# Reading side-chain changes in a minibinder for a DUF2384 protein

The target is a bacterial DUF2384 domain-containing protein.

Target sequence: MASFPQLLNRLYEGEVVDTADLARVSAAHPRSVLRWRVNNATPRRQTEERLLELRAVVDLTRDVMRDDAARSWMRAPNPDLGYEKPLDLVATGQYKRVIDLLLALSEGVTT

Starting binder sequence: SEADDRERKAALDRAKYFLRIFKNYYDRYKRSGGKDLYALRQAEIAYRDYLKAVDHLYAVIAKNTAKARREMQ

Co-folded model of the target and the binder:
Amino acid sequence: MASFPQLLNRLYEGEVVDTADLARVSAAHPRSVLRWRVNNATPRRQTEERLLELRAVVDLTRDVMRDDAARSWMRAPNPDLGYEKPLDLVATGQYKRVIDLLLALSEGVTT
Amino acid sequence: SEADDRERKAALDRAKYFLRIFKNYYDRYKRSGGKDLYALRQAEIAYRDYLKAVDHLYAVIAKNTAKARREMQ
């Protein structure tokens, strides 16, 4: 049915990420993200892949913690990620490191 | 979809379940000064089941991502 607009709508659920975050992950201007929301315009394939990866991260983050905590967590430098922000790791294609950390957090695993 | 979300959450909860069992038995083994070998064996079994559950969770995440990718093509 609807494809890319559904992905965007999903990403906005719970307000874990906002338009500026989506622009950052997409390496795009925020106005491009706003156009994607209203016009059925779709980004390049690499951008679609980043946003799919972001969705996987956001979905799991929302399983692990409340939405307001998830919003803060995505933006905070994290010692377990070399003081990178989870959002920035997703923006650079390192989303699996974020998924690994979320699993560890949800389960209290220490090595 | 809601079914996909339920499947991912169930996979996460299954991993958490086995890890909790592992921790309980491993703590019991440690409190015994390393003498409760039944607890050690149960911890080892639970840890193996935890690793399988983690592999399954990653597979579910990958499946859901691939499905979303196909729906955008």

All structures and binding outcomes here are computed predictions, untested by experiment.

## 1. Val54 to Phe

Val54, in the binder's second helix, rests against the target's Leu103. What happens when it becomes Phe?

The change is predicted to weaken binding, so the starting design stays. The variant cannot be placed reliably on the target, leaving no new contacts to inspect. One possibility is that the ring needs more room than this site offers.

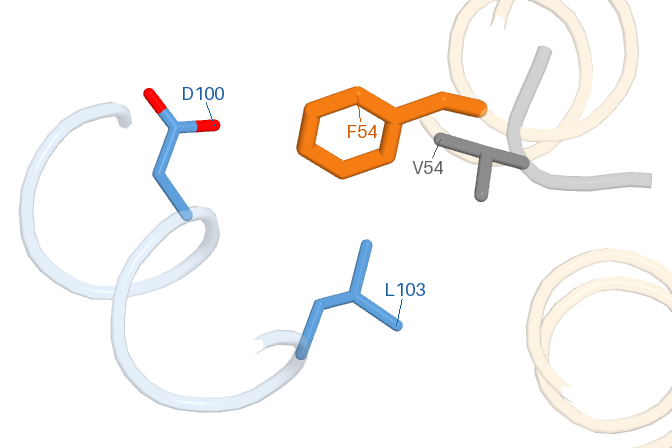
Val54 to Phe near the target's Asp100 and Leu103, with the old side chain gray, the new one orange and target residues blue. Each close-up shows one of several predicted models, with close polar atoms joined by dashes; a bond that most other predictions lack is treated as absent in the text.

## 2. Leu19 to Phe

In the binder's first helix, Leu19 lies against the target's Glu107 and Val109. How does Phe fare in its place?

Binding is predicted to strengthen greatly, and this becomes the best design so far. Phe19 touches Glu107 but not Val109. Elsewhere, the binder's Lys23 loses its hydrogen bond to the Glu107 backbone, and its Ile61 leaves the target's Ile99. These contacts do not explain the gain.

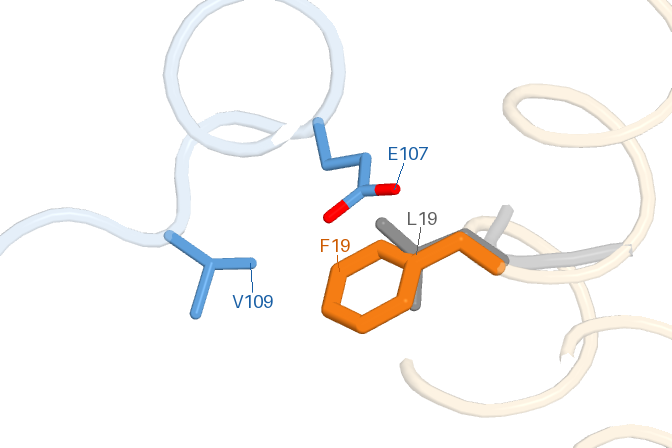
Leu19 to Phe beside the target's Glu107 and Val109.

## 3. Lys16 to Arg, Val54 to Arg and Arg69 to Leu

The binder's Lys16, in the first helix, touches the target's Ser106. In the second helix, Val54 meets the target's Leu103, while Arg69 lies against the target's Leu52 and forms a salt bridge, a pairing of opposite charges, with its Glu49. What follows from placing Arg at 16 and 54 and Leu at 69?

Together they are predicted to weaken binding, and they are set aside. Arg16 hydrogen-bonds to Ser106 and pairs with the target's Glu107. Arg54 trades Leu103 for a salt bridge with the target's Asp100, and Leu69 settles among the target's Arg45, Glu48, Glu49 and Leu52. The binder's Tyr50 also lets go of Glu107. New charge pairs may not repay the lost contacts, but no single change can be blamed.

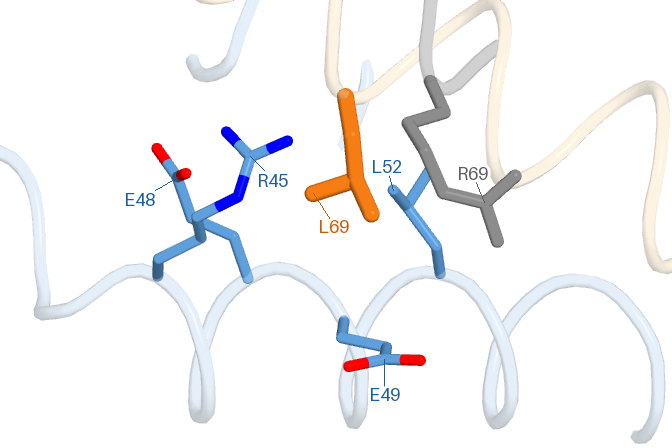
Arg69 to Leu among the target's Arg45, Glu48, Glu49 and Leu52.

## 4. Leu12 to Phe

Leu12, in the binder's first helix, touches the target's Asp63. What does an aromatic ring do here?

Phe12 is predicted to weaken binding sharply, and the variant is dropped. The ring reaches the target's Leu60, Val64, Leu103 and Ser106, a mostly nonpolar patch that should suit it. However, the binder's Lys16 loses Ser106 and its Val54 loses Leu103. With these neighbors, seating the ring may come at the expense of the surrounding fit.

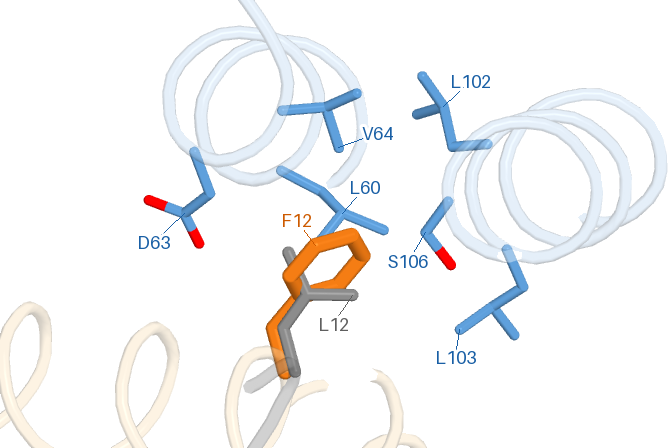
Leu12 to Phe with the target's Leu60, Asp63, Val64, Leu102, Leu103 and Ser106.

## 5. Arg69 to Leu

The binder's Arg69 pairs with the target's Glu49 and leans on its Leu52. What if Leu replaces it with nothing else changed?

A large weakening of binding is predicted, so Arg69 stays. No dependable bound arrangement emerges. Leu cannot form the salt bridge, which this particular design may rely on to position its second helix.

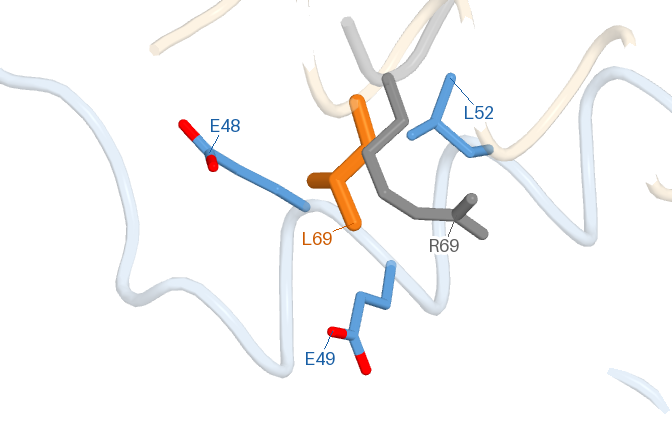
Arg69 to Leu near the target's Glu48, Glu49 and Leu52.

## 6. Leu12 to Phe, Lys16 to Arg and Arg69 to Leu

The binder's Leu12 touches the target's Asp63, Lys16 the target's Ser106, and Arg69 the target's Glu49 and Leu52. How do Phe12, Arg16 and Leu69 behave together?

The combination is predicted to strengthen binding, and all three join Phe19 in the best design so far. The binder shifts on the target. Phe12 nestles among the target's Leu60, Val64, Leu102 and Leu103, while Arg16 hydrogen-bonds to Ser106 and forms a salt bridge with the target's Glu107. Leu69 contacts the target's Arg45, Glu48, Glu49 and Leu52, and its backbone hydrogen-bonds to Arg45.

Phe12 and Leu69 each do badly alone, so the effects do not simply add. The shifted position may let both nonpolar side chains fit at once, and the credit belongs to the set.

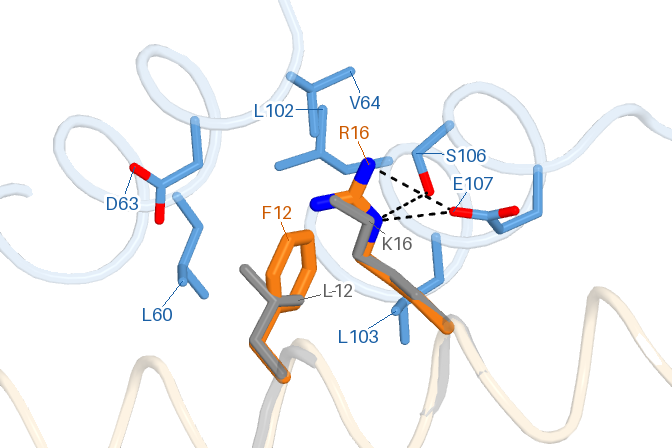
Leu12 to Phe and Lys16 to Arg, with the old binder overlaid on the new pose, near the target's Leu60, Val64, Leu103, Ser106 and Glu107.

## 7. Met72 to Ile

Near the end of the binder's second helix, Met72 touches the target's Ala2, Ser3, Phe4, Glu48 and Leu52. How does Ile, also nonpolar, compare?

Ile is predicted to weaken binding, and Met72 remains. Ile72 holds only Phe4 and Glu48, and the binder's Glu71 loses Ala2. A shorter side chain that branches next to the backbone probably cannot match the flexible reach of Met.

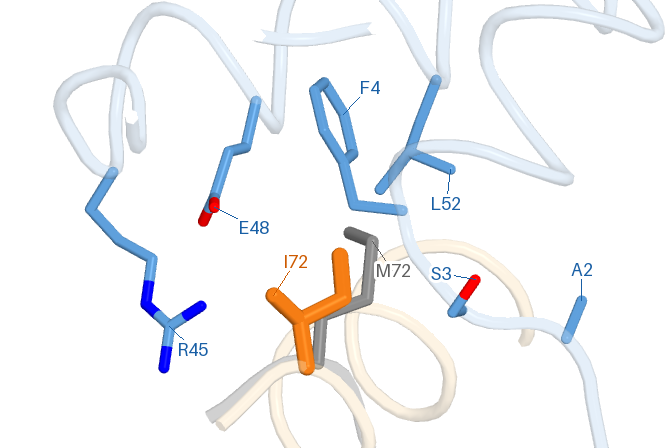
Met72 to Ile with the target's Ala2, Ser3, Phe4, Arg45, Glu48 and Leu52.

## 8. Arg16 to His

The binder's Arg16 makes a hydrogen bond to the target's Ser106 and a salt bridge with its Glu107. What comes of using the shorter, mostly neutral His?

Predicted binding is about the same, and Arg16 is retained. His16 only grazes the target's Leu103, and the binder's Phe19 loses Glu107. Meanwhile, the binder's Phe12 and Tyr58 gain the target's Ile99 and Tyr95, respectively. Either this packing compensates, or the polar contacts of Arg16 contribute little.

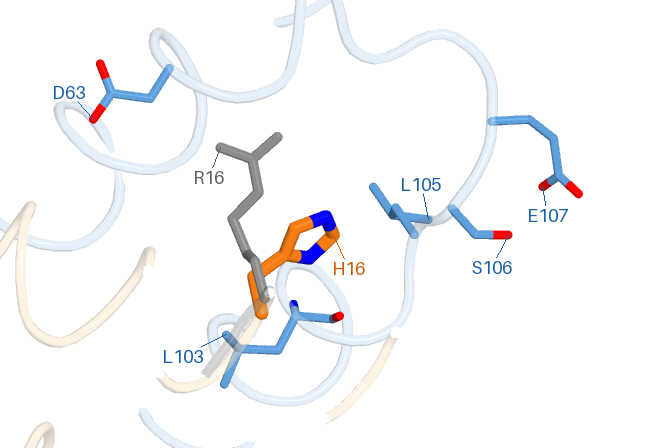
Arg16 to His near the target's Asp63, Leu103, Leu105, Ser106 and Glu107.

## 9. Met72 to Val

The binder's Met72 spans from the target's Ala2, Ser3 and Phe4 to its Glu48 and Leu52. What is the effect of Val here?

The change is predicted to weaken binding greatly and is not kept. Val72 has no lasting contact with the target, and the binder's Glu71 again loses Ala2. Val is smaller still than Ile, which supports the idea that this position needs reach.

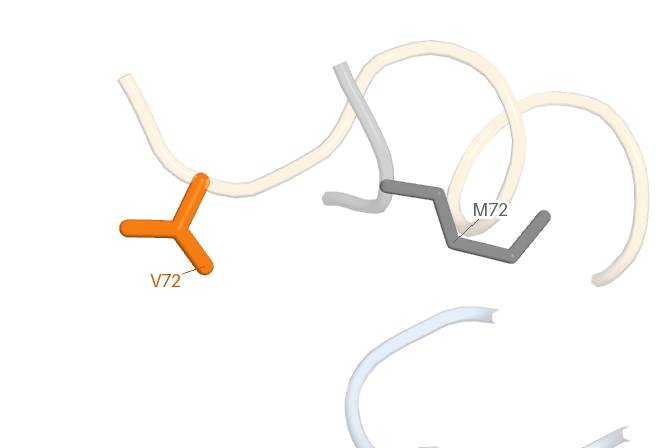
Met72 to Val, with the old binder overlaid on the new pose and no target residue near enough to draw.

## 10. Phe22 to His

Phe22, in the binder's first helix, makes no consistent contact with the target. How does the design respond to His there?

Binding is predicted to stay essentially level, and Phe22 is kept. His22 finds no regular partner on the target either, which is probably why a more polar ring matters so little.

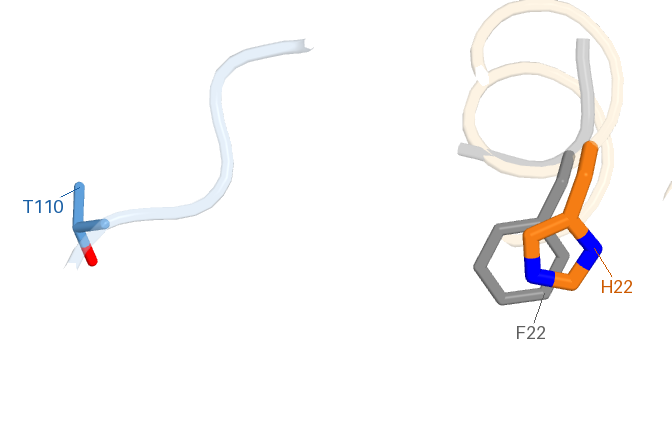
Phe22 to His with the target's Thr110.

## 11. Tyr47 to Phe, Tyr58 to His and Leu69 to Arg

All three positions lie in the binder's second helix. Tyr47 has no persistent target contact. Tyr58 lies against the target's Lys96 and Ile99, hydrogen-bonding to its Asp100 and the Lys96 backbone. Leu69 sits among the target's Arg45, Glu48, Glu49 and Leu52. What do Phe47, His58 and Arg69 do together?

They are predicted to weaken binding markedly, and none is carried forward. Phe47 stays off the target, and His58 keeps the Tyr contacts except the backbone hydrogen bond. Arg69 regains the Glu49 salt bridge, but loses its backbone hydrogen bond to Arg45 and brings positive charge near that positive residue. Repulsion and lost hydrogen bonds may both contribute, though the trial cannot separate the changes.

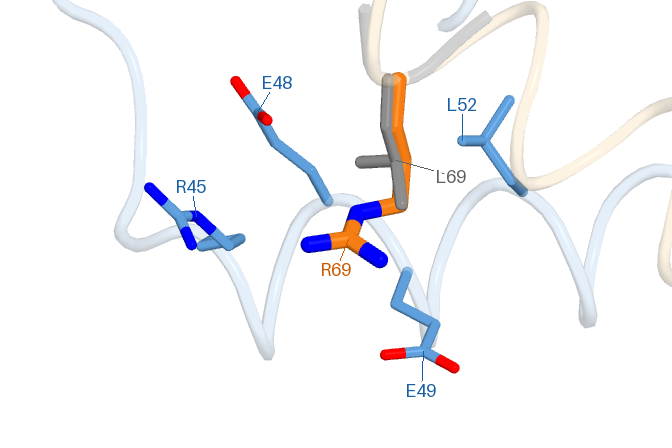
Leu69 to Arg among the target's Arg45, Glu48, Glu49 and Leu52.

## 12. Phe12 to Trp

The binder's Phe12 occupies the patch formed by the target's Leu60, Val64, Leu102 and Leu103. What happens with the larger Trp?

The prediction shows little difference in binding, so Phe12 stays. Trp12 covers the same patch, reaches the target's Ser106 and hydrogen-bonds to its Asp63. That Asp also gains salt bridges with the binder's Lys9 and Arg16, but now lies near the binder's like-charged Asp13. Gains and costs may cancel, or Phe may already supply the useful packing.

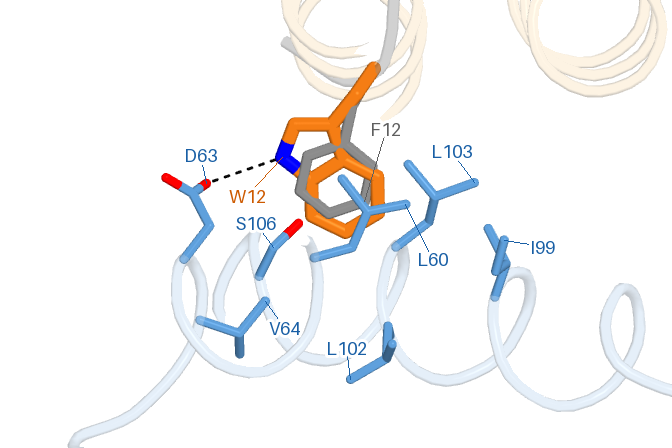
Phe12 to Trp with the target's Leu60, Asp63, Val64, Ile99, Leu102, Leu103 and Ser106.

## 13. Met72 to Lys

The binder's Met72 touches the target's acidic Glu48, along with its Ala2, Ser3, Phe4 and Leu52. How does a long, positive Lys fare?

Weaker binding is predicted, and Met72 holds its place. Lys72 forms a salt bridge with Glu48 but gives up the other partners. Length alone seems insufficient, probably because a charged tip is poorly suited to the nonpolar Phe4 and Leu52.

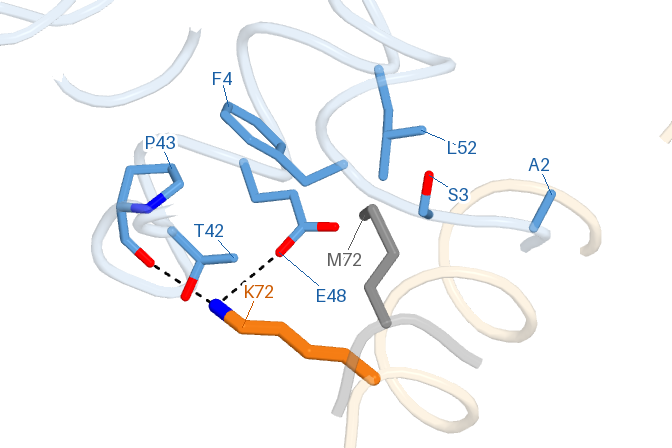
Met72 to Lys near the target's Ala2, Ser3, Phe4, Glu48 and Leu52.

## 14. Phe19 to Leu

The binder's Phe19 now rests on the target's Ala104 and Glu107. What does Leu, the starting residue, do in this setting?

Leu19 is predicted to strengthen binding, giving a new best design so far. It touches the target's Leu103, Glu107 and Val109. The preference of trial 2 is thus reversed. Leu19 does not reach Leu103 in the starting design, so the shift in trial 6 may have created a better seat for it.

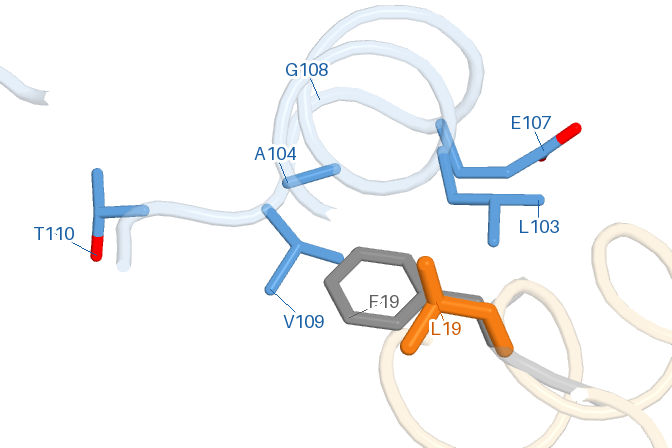
Phe19 to Leu beside the target's Leu103, Ala104, Glu107 and Val109.

## 15. Arg20 to Lys

Arg20, in the binder's first helix, lies against the target's Glu107 and forms a salt bridge with it. How does Lys, with the same charge, compare?

Binding is predicted to be about unchanged, and Arg20 stays. Lys20 only brushes Glu107. The lost salt bridge seems dispensable, perhaps because the binder's Arg16 can pair with the same residue.

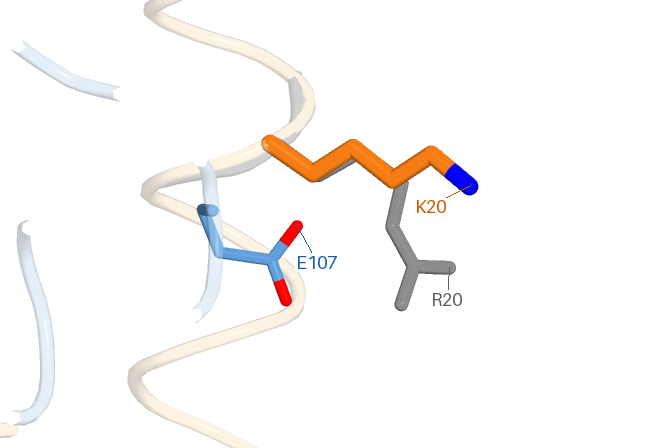
Arg20 to Lys beside the target's Glu107.

## 16. Arg20 to Lys, Met72 to Leu and Gln73 to Asp

The binder's Arg20 pairs with the target's Glu107, and Met72 contacts the target's Ala2, Ser3, Phe4, Glu48 and Leu52. Gln73, just beyond the binder's second helix, touches the target's Arg45. What results from Lys20, Leu72 and Asp73 together?

Predicted binding hardly moves, and the changes are not adopted. Lys20 again skims Glu107, Leu72 keeps Ser3, Phe4 and Glu48, and Asp73 forms a salt bridge with Arg45. Leu may be a fair substitute for Met, or the new salt bridge may mask a loss.

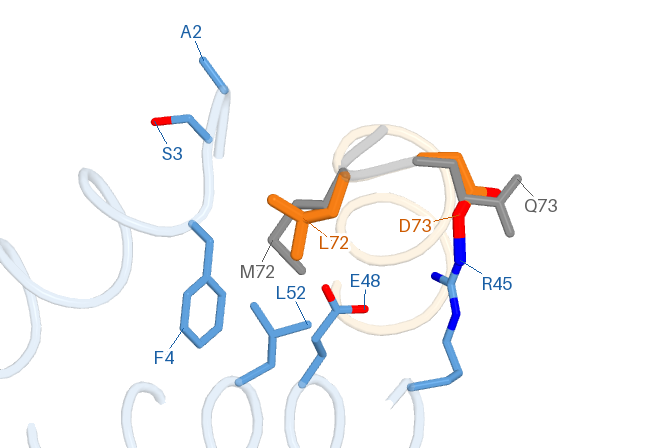
Met72 to Leu and Gln73 to Asp with the target's Ala2, Ser3, Phe4, Arg45, Glu48 and Leu52.

## What this target wants from a binder

The best design overall comes from trial 14 and is predicted to bind far more strongly than the start. It differs by Leu12 to Phe, Lys16 to Arg and Arg69 to Leu.

Final binder sequence: SEADDRERKAAFDRARYFLRIFKNYYDRYKRSGGKDLYALRQAEIAYRDYLKAVDHLYAVIAKNTAKALREMQ

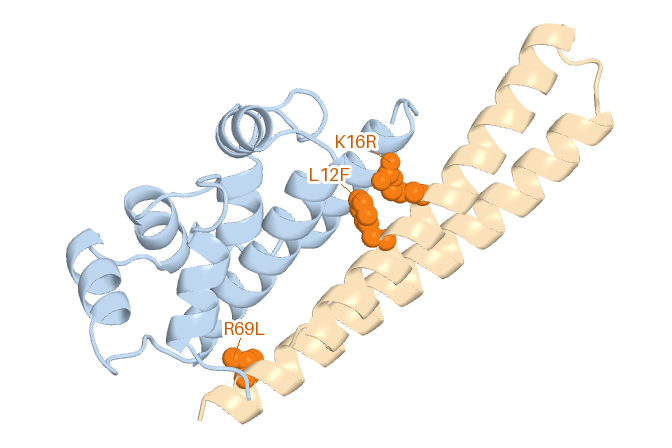
The whole final complex, with the target pale blue, the binder pale orange and side chains that differ from the start as orange spheres.

On the binder's first helix, the predictions favor an aromatic residue at 12, Phe or Trp, against the target's Leu60, Val64 and Leu103. In that setting they favor Leu at 19, against the target's Leu103 and Val109. The binder's Arg16 and Arg20 pair with the target's Glu107, though His at 16 or Lys at 20 does about as well.

On the second helix, they favor a long, flexible, nonpolar side chain at 72, such as Met, reaching the target's Phe4 and Leu52. Leu at 69 is favored in company with Phe12 and Arg16. The binder's Tyr58 supplies packing and hydrogen bonds around the target's Lys96, Ile99 and Asp100, although no trial isolates its worth.

The predictions argue against Ile, Val or Lys at binder position 72, against bulky replacements for its Val54, and against introducing Phe12 or Leu69 alone. They favor side chains that fit the target's nonpolar patches together, and an extra salt bridge is no assurance of improvement.